Editing a nanobody against a bacterial ubiquitinyl hydrolase

The starting design is a 123-residue nanobody that rests all three CDR loops on a patch of helices and loops in bacterial ubiquitinyl hydrolase 1.

Target: MRLWHSELIPFLPKSQLLAQWRELNSIFKKQDQHILINYIYEYPKEDLYCYTALVLEEMRNRHINIRTIDKMEHYFENVQPSSIYEPFKQHHDIQYLTICYFNLLEKYIRGQKDFTSDQFENLKHFYEEKKEQLN

Starting nanobody: EVQLVESGGGVVQPGGSLRLSCAASGFKLFFYDMYWYRQAAGIERELIAAIYIAGSTYYVDSVKGRFTISRDNSENTMYLQMNSLRAEDTGLYYCARLKIIGASTDNLDNFIWGQGTLVTVSS

Modelled complex:
């Protein structure tokens, strides 16, 4: 269980995108404790709301139907975000982006079926541009 | 019960301004992509603006630069600020939400609609 770097959400293969939505719903229901995600509870709930909005927007862009958001609505029932902002900004840094990128690279190299060469090239191009900007 | 209620329509001269409101009940507007459509006489409803859950917006070319969509979570209300109005902007204005997130916006039956508010631009 992990949250992919927020900037990588548009580049996820479909299986990782769908898994991210399921894992978010598990967090909404159970407030899961896991070494890779526990940092999210040190941020305002609004950060997780903003992250979830990015996942839902990408699912809409891909025409993935979502029957209900009941768990999300319940989890955020007392949260009133005034704006959408970059979630988990300190944790989702360039080092975390790099870790996430190489995890996705391994899935591609191992031949994950729904990770097309075009999707991987888009991901690679984004990562290389992001790394270049920091040099 | 999910409901959308538009208000703020009226009669205005060319070049004038109006602000439309869409009050939502039965759901939090901020969790959904929200849409404005308009319908001129004898024509099917056309999408004119959208505000998406992550904050990005869409405008049809004929209103781009003149209309601004926005939302206010504390009032559970969406707005359409309409400036530099033209005679061809006359019509019924509807706010809308998809019944199922991710459904096609090309099929108007996929939306939950408000009742509409009339905008008339005439000299």
């Amino acid at each position: 269980m992990r949250l992919w770097h927020s900037e990588l959400i548009p580049f996820l293969p479909k299986s990782q995108l769908l898994a991210q939505w399921r894992e978010l719903n598990s967090i909404f229901k159970k407030q899961d404790q896991h070494i890779l995600i526990n940092y999210i509870y040190e941020y305002p709930k609004e950060d997780l709301y903003c992250y979830t909005a990015l996942v839902l927007e990408e699912m809409r862009n891909r025409h993935i139907n979502i029957r209900t958001i009941d768990k999300m609505e319940h989890y955020f029932e007392n949260v009133q975000p005034s704006s959408i902002y970059e979630p988990f900004k300190q944790h989702h840094d360039i080092q975390y982006l790099t870790i996430c990128y190489f995890n996705l690279l391994e899935k591609y190299i191992r031949g994950q079926k729904d990770f097309t060469s075009d999707q991987f090239e888009n991901l690679k191009h984004f990562y290389e541009e992001k790394k270049e900007q920091l040099n | 019960e999910v409901q959308l209620v538009e208000s703020g329509g009226g009669v205005v001269q060319p070049g004038g301004s109006l602000r439309l409101s869409c009050a939502a009940s039965g759901f939090k507007l901020f969790f959904y992509d929200m849409y404005w459509y308009r319908q001129a006489a004898g024509i099917e409803r056309e999408l004119i603006a959208a505000i998406y859950i992550a904050g990005s917006t869409y405008y049809v070319d004929s209103v781009k630069g003149r209309f601004t969509i926005s939302r206010d979570n504390s009032e559970n209300t969406m707005y359409l600020q309409m400036n530099s109005l033209r005679a061809e902007d006359t019509g019924l204005y509807y706010c809308a939400r998809l019944k199922i997130i991710g459904a096609s916006t090309d099929n108007l039956d996929n939306f939950i609609w408000g009742q509409g508010t009339l905008v008339t631009v005439s000299s």

CDR1 lays aromatic rings around target Tyr49 and Ile69, CDR2 sits by target Glu57 and Arg60, and CDR3 pairs backbones with target Ile66. Numbering runs sequentially along each chain, and edits are always to the binder. Every structure, gain, loss and tie here is a computational estimate, not a measurement.

Q: Binder Phe31 touches target Tyr49, Ile69, Met72, Glu73 and Phe76, while binder Tyr32 meets target Ile69 and hydrogen-bonds to Glu73. Is Phe31Asn+Tyr32Lys a stronger binder than the starting design?

A: No, it is predicted to be far weaker. No reliable binding position emerges, perhaps because flexible polar groups cannot replace the two rings.

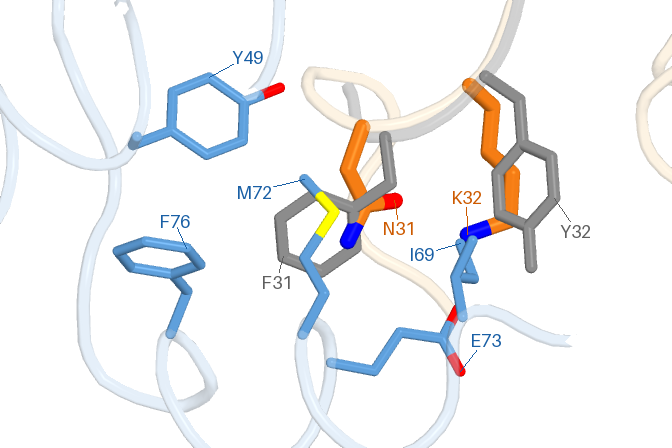
Phe31Asn+Tyr32Lys near target Tyr49, Ile69 and Glu73, with old side chains gray, new ones orange and target residues blue. Each close-up shows one of several predicted models, with close polar atoms joined by dashes; the description keeps to bonds found in a majority of the models.

Q: Binder Ile53 contacts target Ala53, Leu56 and Glu57, and binder Ser56 grazes that glutamate. Where does Ile53Phe+Ser56Arg belong: stronger binder, weaker binder or no change?

A: Weaker, by prediction. The phenylalanine reaches target Tyr49 and Met72, and the arginine forms a salt bridge with target Glu57. However, CDR1 loses hydrogen bonds to target Tyr49 and Glu73, suggesting that the ring crowds it.

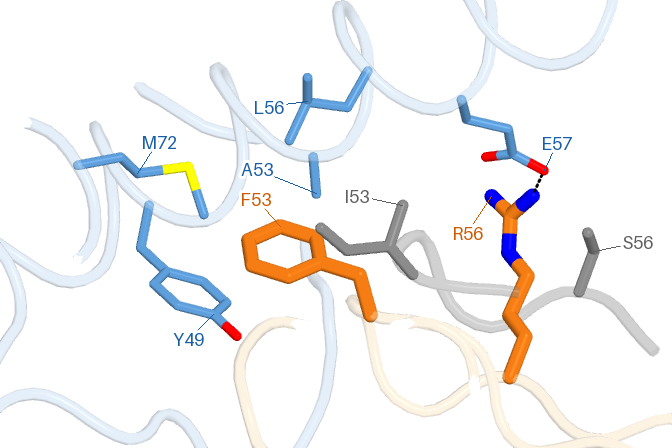
Ile53Phe+Ser56Arg beside target Tyr49, Glu57 and Met72.

Q: Binder Ala54 touches target Ala53 and Glu57, and binder Ile101 touches target Ile66 and Ile69. How would Ala54Arg+Ile101Tyr fare against the running best?

A: Likely better, and both edits carry forward. The arginine adds a salt bridge to target Glu57 and reaches Leu54 and Ile84. The tyrosine lies against target Arg60 and hydrogen-bonds to the Leu56 backbone. Either longer side chain could explain the gain.

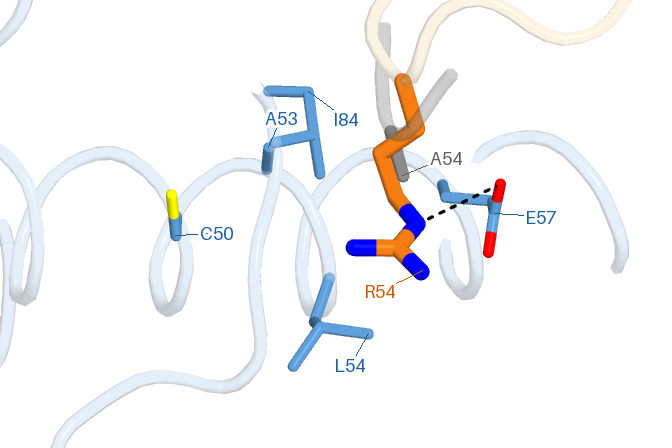
Ala54Arg among target Ala53, Leu54, Glu57 and Ile84.

Q: Binder Tyr52 leans on target Arg60. Which binds more tightly, Tyr52Asp or the running best?

A: The running best, by a wide computed margin. The ring contact disappears, and the aspartate sits near target Glu57, where the like charges probably repel.

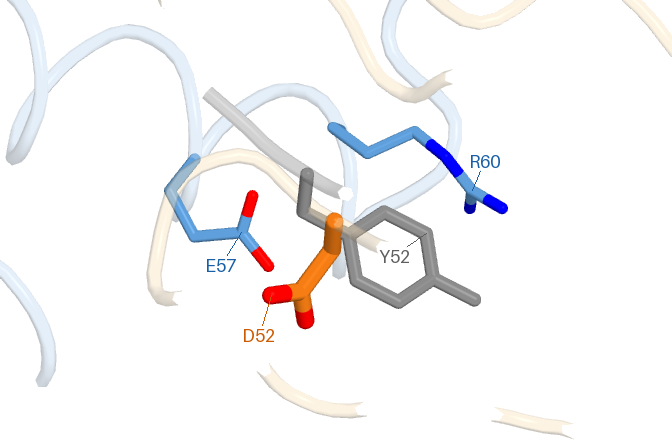
Tyr52Asp with target Glu57 and Arg60.

Q: Binder Arg54 pairs with target Glu57 and touches Ala53, Leu54 and Ile84. Is Arg54Pro stronger than the running best?

A: No, it is modelled as far weaker. Proline still meets target Glu57 and Ile84, but losing the salt bridge and the remaining packing is probably costly.

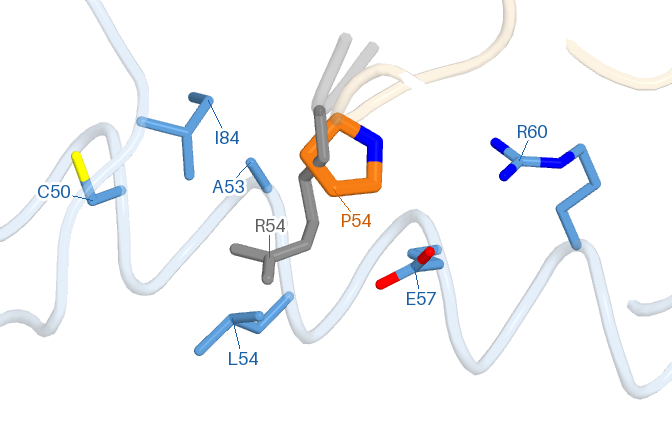
Arg54Pro near target Leu54, Glu57 and Ile84.

Q: Binder Lys28 hydrogen-bonds to the backbone of target Glu77, and binder Ile100 brushes target Asn65, Ile66 and Arg67. Does Lys28Thr+Ile100Gln count as stronger, weaker or no change?

A: No change is predicted, so neither edit stays. The threonine's backbone bonds to target Glu73 and the glutamine rests on target Arg67, apparently an even trade.

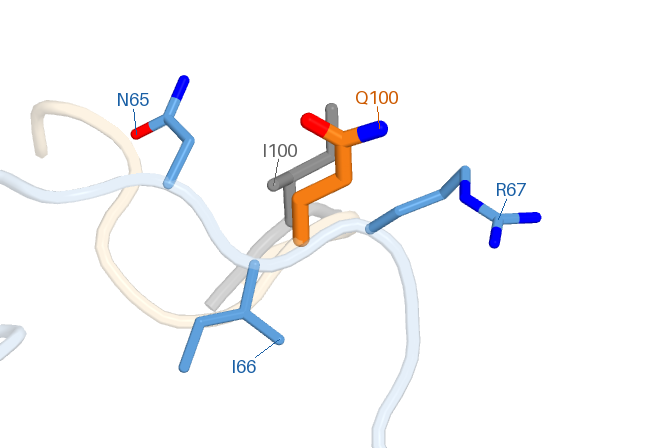
Ile100Gln beside target Asn65, Ile66 and Arg67.

Q: Binder Arg54 holds its salt bridge to target Glu57. Were the binder to carry Arg54His, how would it fare?

A: Likely far worse than the running best. Like proline, histidine keeps only target Glu57 and Ile84. Shorter and mostly neutral, it seems unable to supply arginine's reach or charge.

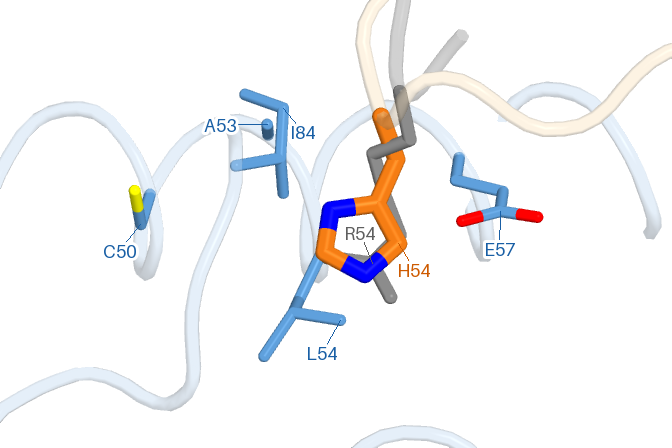
Arg54His with target Ala53, Glu57 and Ile84.

Q: Binder Phe30 lies against target Tyr49 and Pro81, its backbone hydrogen-bonded to the former. Which binds more tightly, Phe30Tyr or the running best?

A: The prediction favors Phe30Tyr, which becomes the running best. It keeps those contacts, adds target Gln80 and hydrogen-bonds to the backbone of target Val79. The hydroxyl plausibly anchors the ring, outweighing the loss of binder Lys28's hydrogen bond.

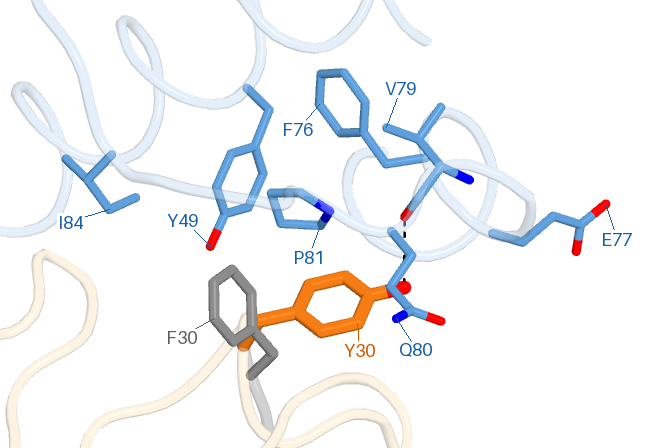
Phe30Tyr among target Tyr49, Val79, Gln80 and Pro81.

Q: Binder Tyr32 touches target Ile69 and bonds to Glu73, while binder Ile53 now rests on target Ala53. Is Tyr32Thr+Ile53Val stronger than the running best?

A: No, it is computed to be much weaker. Valine keeps its contact, whereas threonine finds no lasting partner. That points to the missing tyrosine, though neither edit is tested alone.

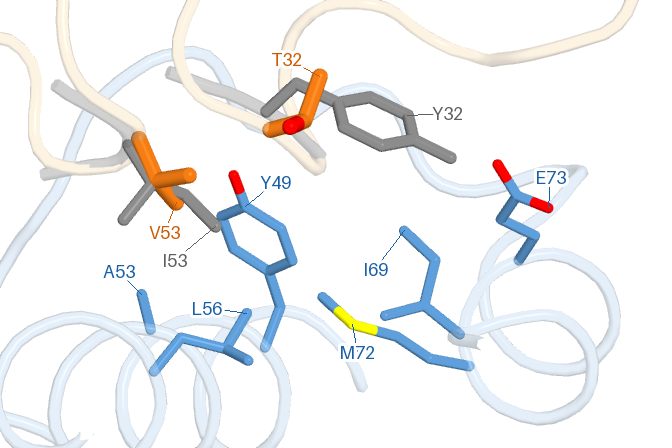
Tyr32Thr+Ile53Val near target Ala53, Ile69 and Glu73.

Q: Binder Ala103 only skims target Asn65. Which bin fits Ala103Ser: stronger, weaker or no change?

A: No change in predicted binding, so alanine stays. A hydrogen bond forms from the serine's backbone to target Asn65, without evident benefit.

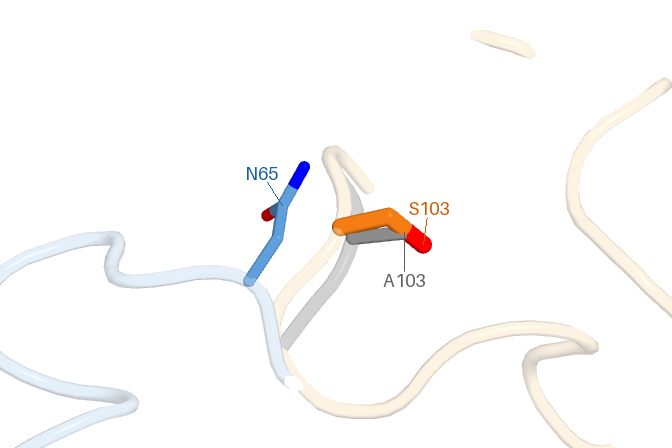
Ala103Ser beside target Asn65.

Q: Binder Tyr30 spans target Tyr49 and the Val79 to Pro81 loop, and binder Phe31 nestles among target Tyr49, Met72, Glu73 and Phe76. How would Tyr30Leu+Phe31Tyr fare?

A: Likely far worse than the running best. The new tyrosine adds target Ile69 and a bond to the Phe76 backbone, but leucine lets go of the loop. That loss may dominate, although the added hydroxyl could also carry a cost.

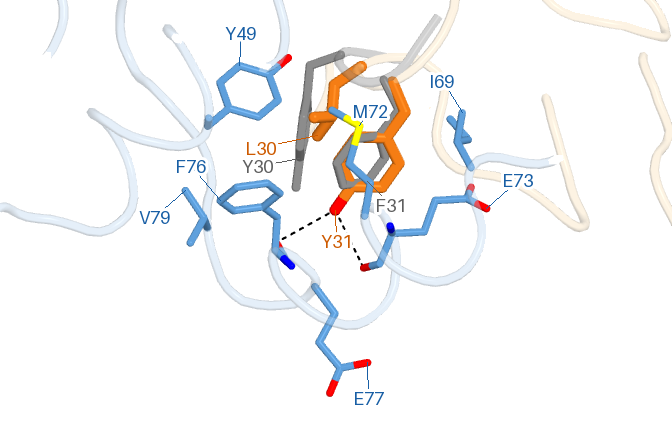
Tyr30Leu+Phe31Tyr with target Tyr49, Phe76 and Val79.

Q: Binder Tyr30 presses against target Tyr49, Gln80 and Pro81. Between Tyr30Asp and the running best, which binds more tightly?

A: The running best, with a large predicted lead. Aspartate keeps the backbone bond to target Tyr49 but packs only against Pro81. It is probably too short and polar to replace the ring.

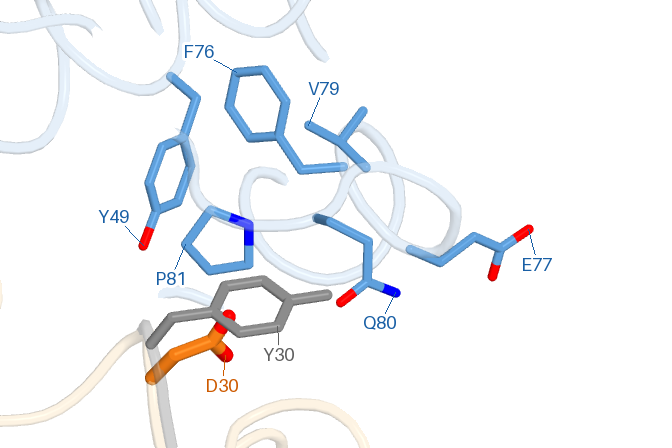
Tyr30Asp near target Tyr49, Gln80 and Pro81.

Q: Binder Tyr30 also hydrogen-bonds to the backbone of target Val79. Is Tyr30Gln stronger than the running best?

A: No, it is expected to be weaker. Glutamine preserves the bonds to target Tyr49 and Val79 but loses the packing, suggesting that hydrogen bonds alone are not enough.

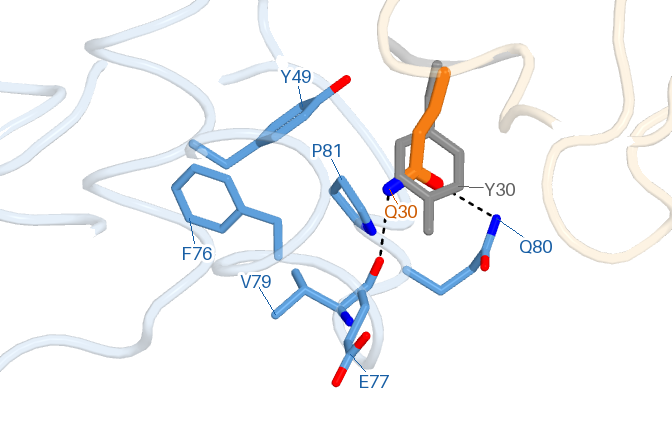
Tyr30Gln with target Tyr49, Val79 and Pro81.

Q: Binder Tyr52 and Tyr101 both touch target Arg60, and the latter also engages target Leu56 and Ile66. Does Tyr52Gly+Tyr101Arg sort as stronger, weaker or no change?

A: Far weaker, as computed. The variant cannot be placed reliably, so its contacts offer no explanation. Removing both rings and bringing a positive charge toward target Arg60 are plausible causes.

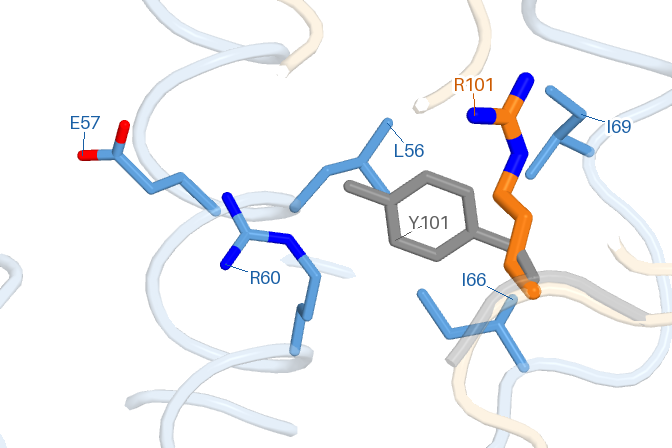
Tyr101Arg laid onto the earlier design's pose, near target Leu56, Arg60 and Ile66.

Q: Binder Gly102 makes only glancing contact with target Ile64 and Asn65. How would a binder carrying Gly102Leu fare?

A: Likely better than the running best, and the edit is kept. Leucine packs against target Met59, Arg60, Asn65 and Ile66, pairing backbones with the last. Binder Tyr101 also gains a backbone bond to target Arg67. The side chain probably fills unused space and settles CDR3.

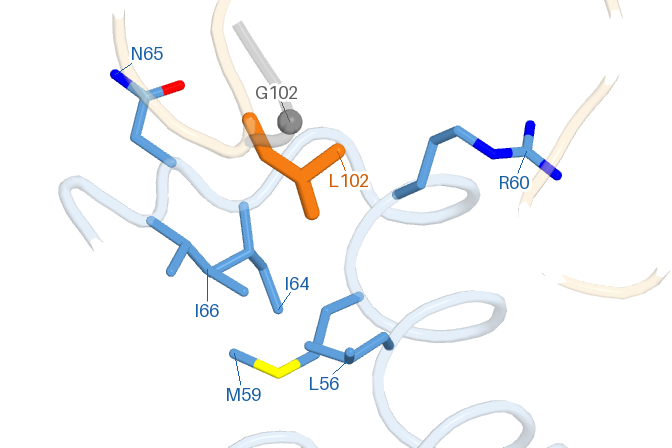
Gly102Leu among target Met59, Arg60, Asn65 and Ile66.

The overall best carries Phe30Tyr+Ala54Arg+Ile101Tyr+Gly102Leu. It is predicted to bind far better than the start, with a confidently modelled interface.

Final nanobody: EVQLVESGGGVVQPGGSLRLSCAASGFKLYFYDMYWYRQAAGIERELIAAIYIRGSTYYVDSVKGRFTISRDNSENTMYLQMNSLRAEDTGLYYCARLKIYLASTDNLDNFIWGQGTLVTVSS

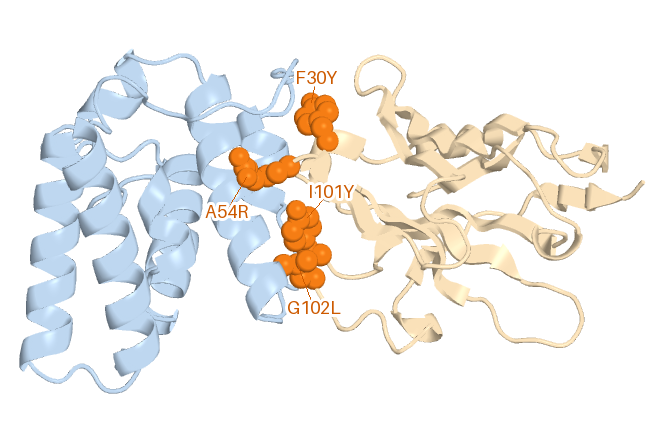
The final complex, with the target pale blue, the binder pale orange and the changed side chains as orange spheres.

For this target, the predictions favor an aromatic CDR1: binder Tyr30 to pack and hydrogen-bond along target Val79 to Pro81, binder Phe31 against target Met72 and Phe76, and binder Tyr32 bonded to target Glu73. They favor matched charges on the helix, with binder Arg54 reaching target Glu57, while binder Tyr52 and the unedited Asp33 meet target Arg60. In CDR3, they favor bulky Tyr101 and Leu102, which combine packing with backbone pairing along target Ile66 and Arg67.

Binder positions 28, 100 and 103 appear to tolerate the polar edits tried. The predictions argue against removing the rings at binder positions 30 to 32 or 52, placing an acid beside target Glu57, shortening binder Arg54 and, more tentatively, enlarging binder Ile53.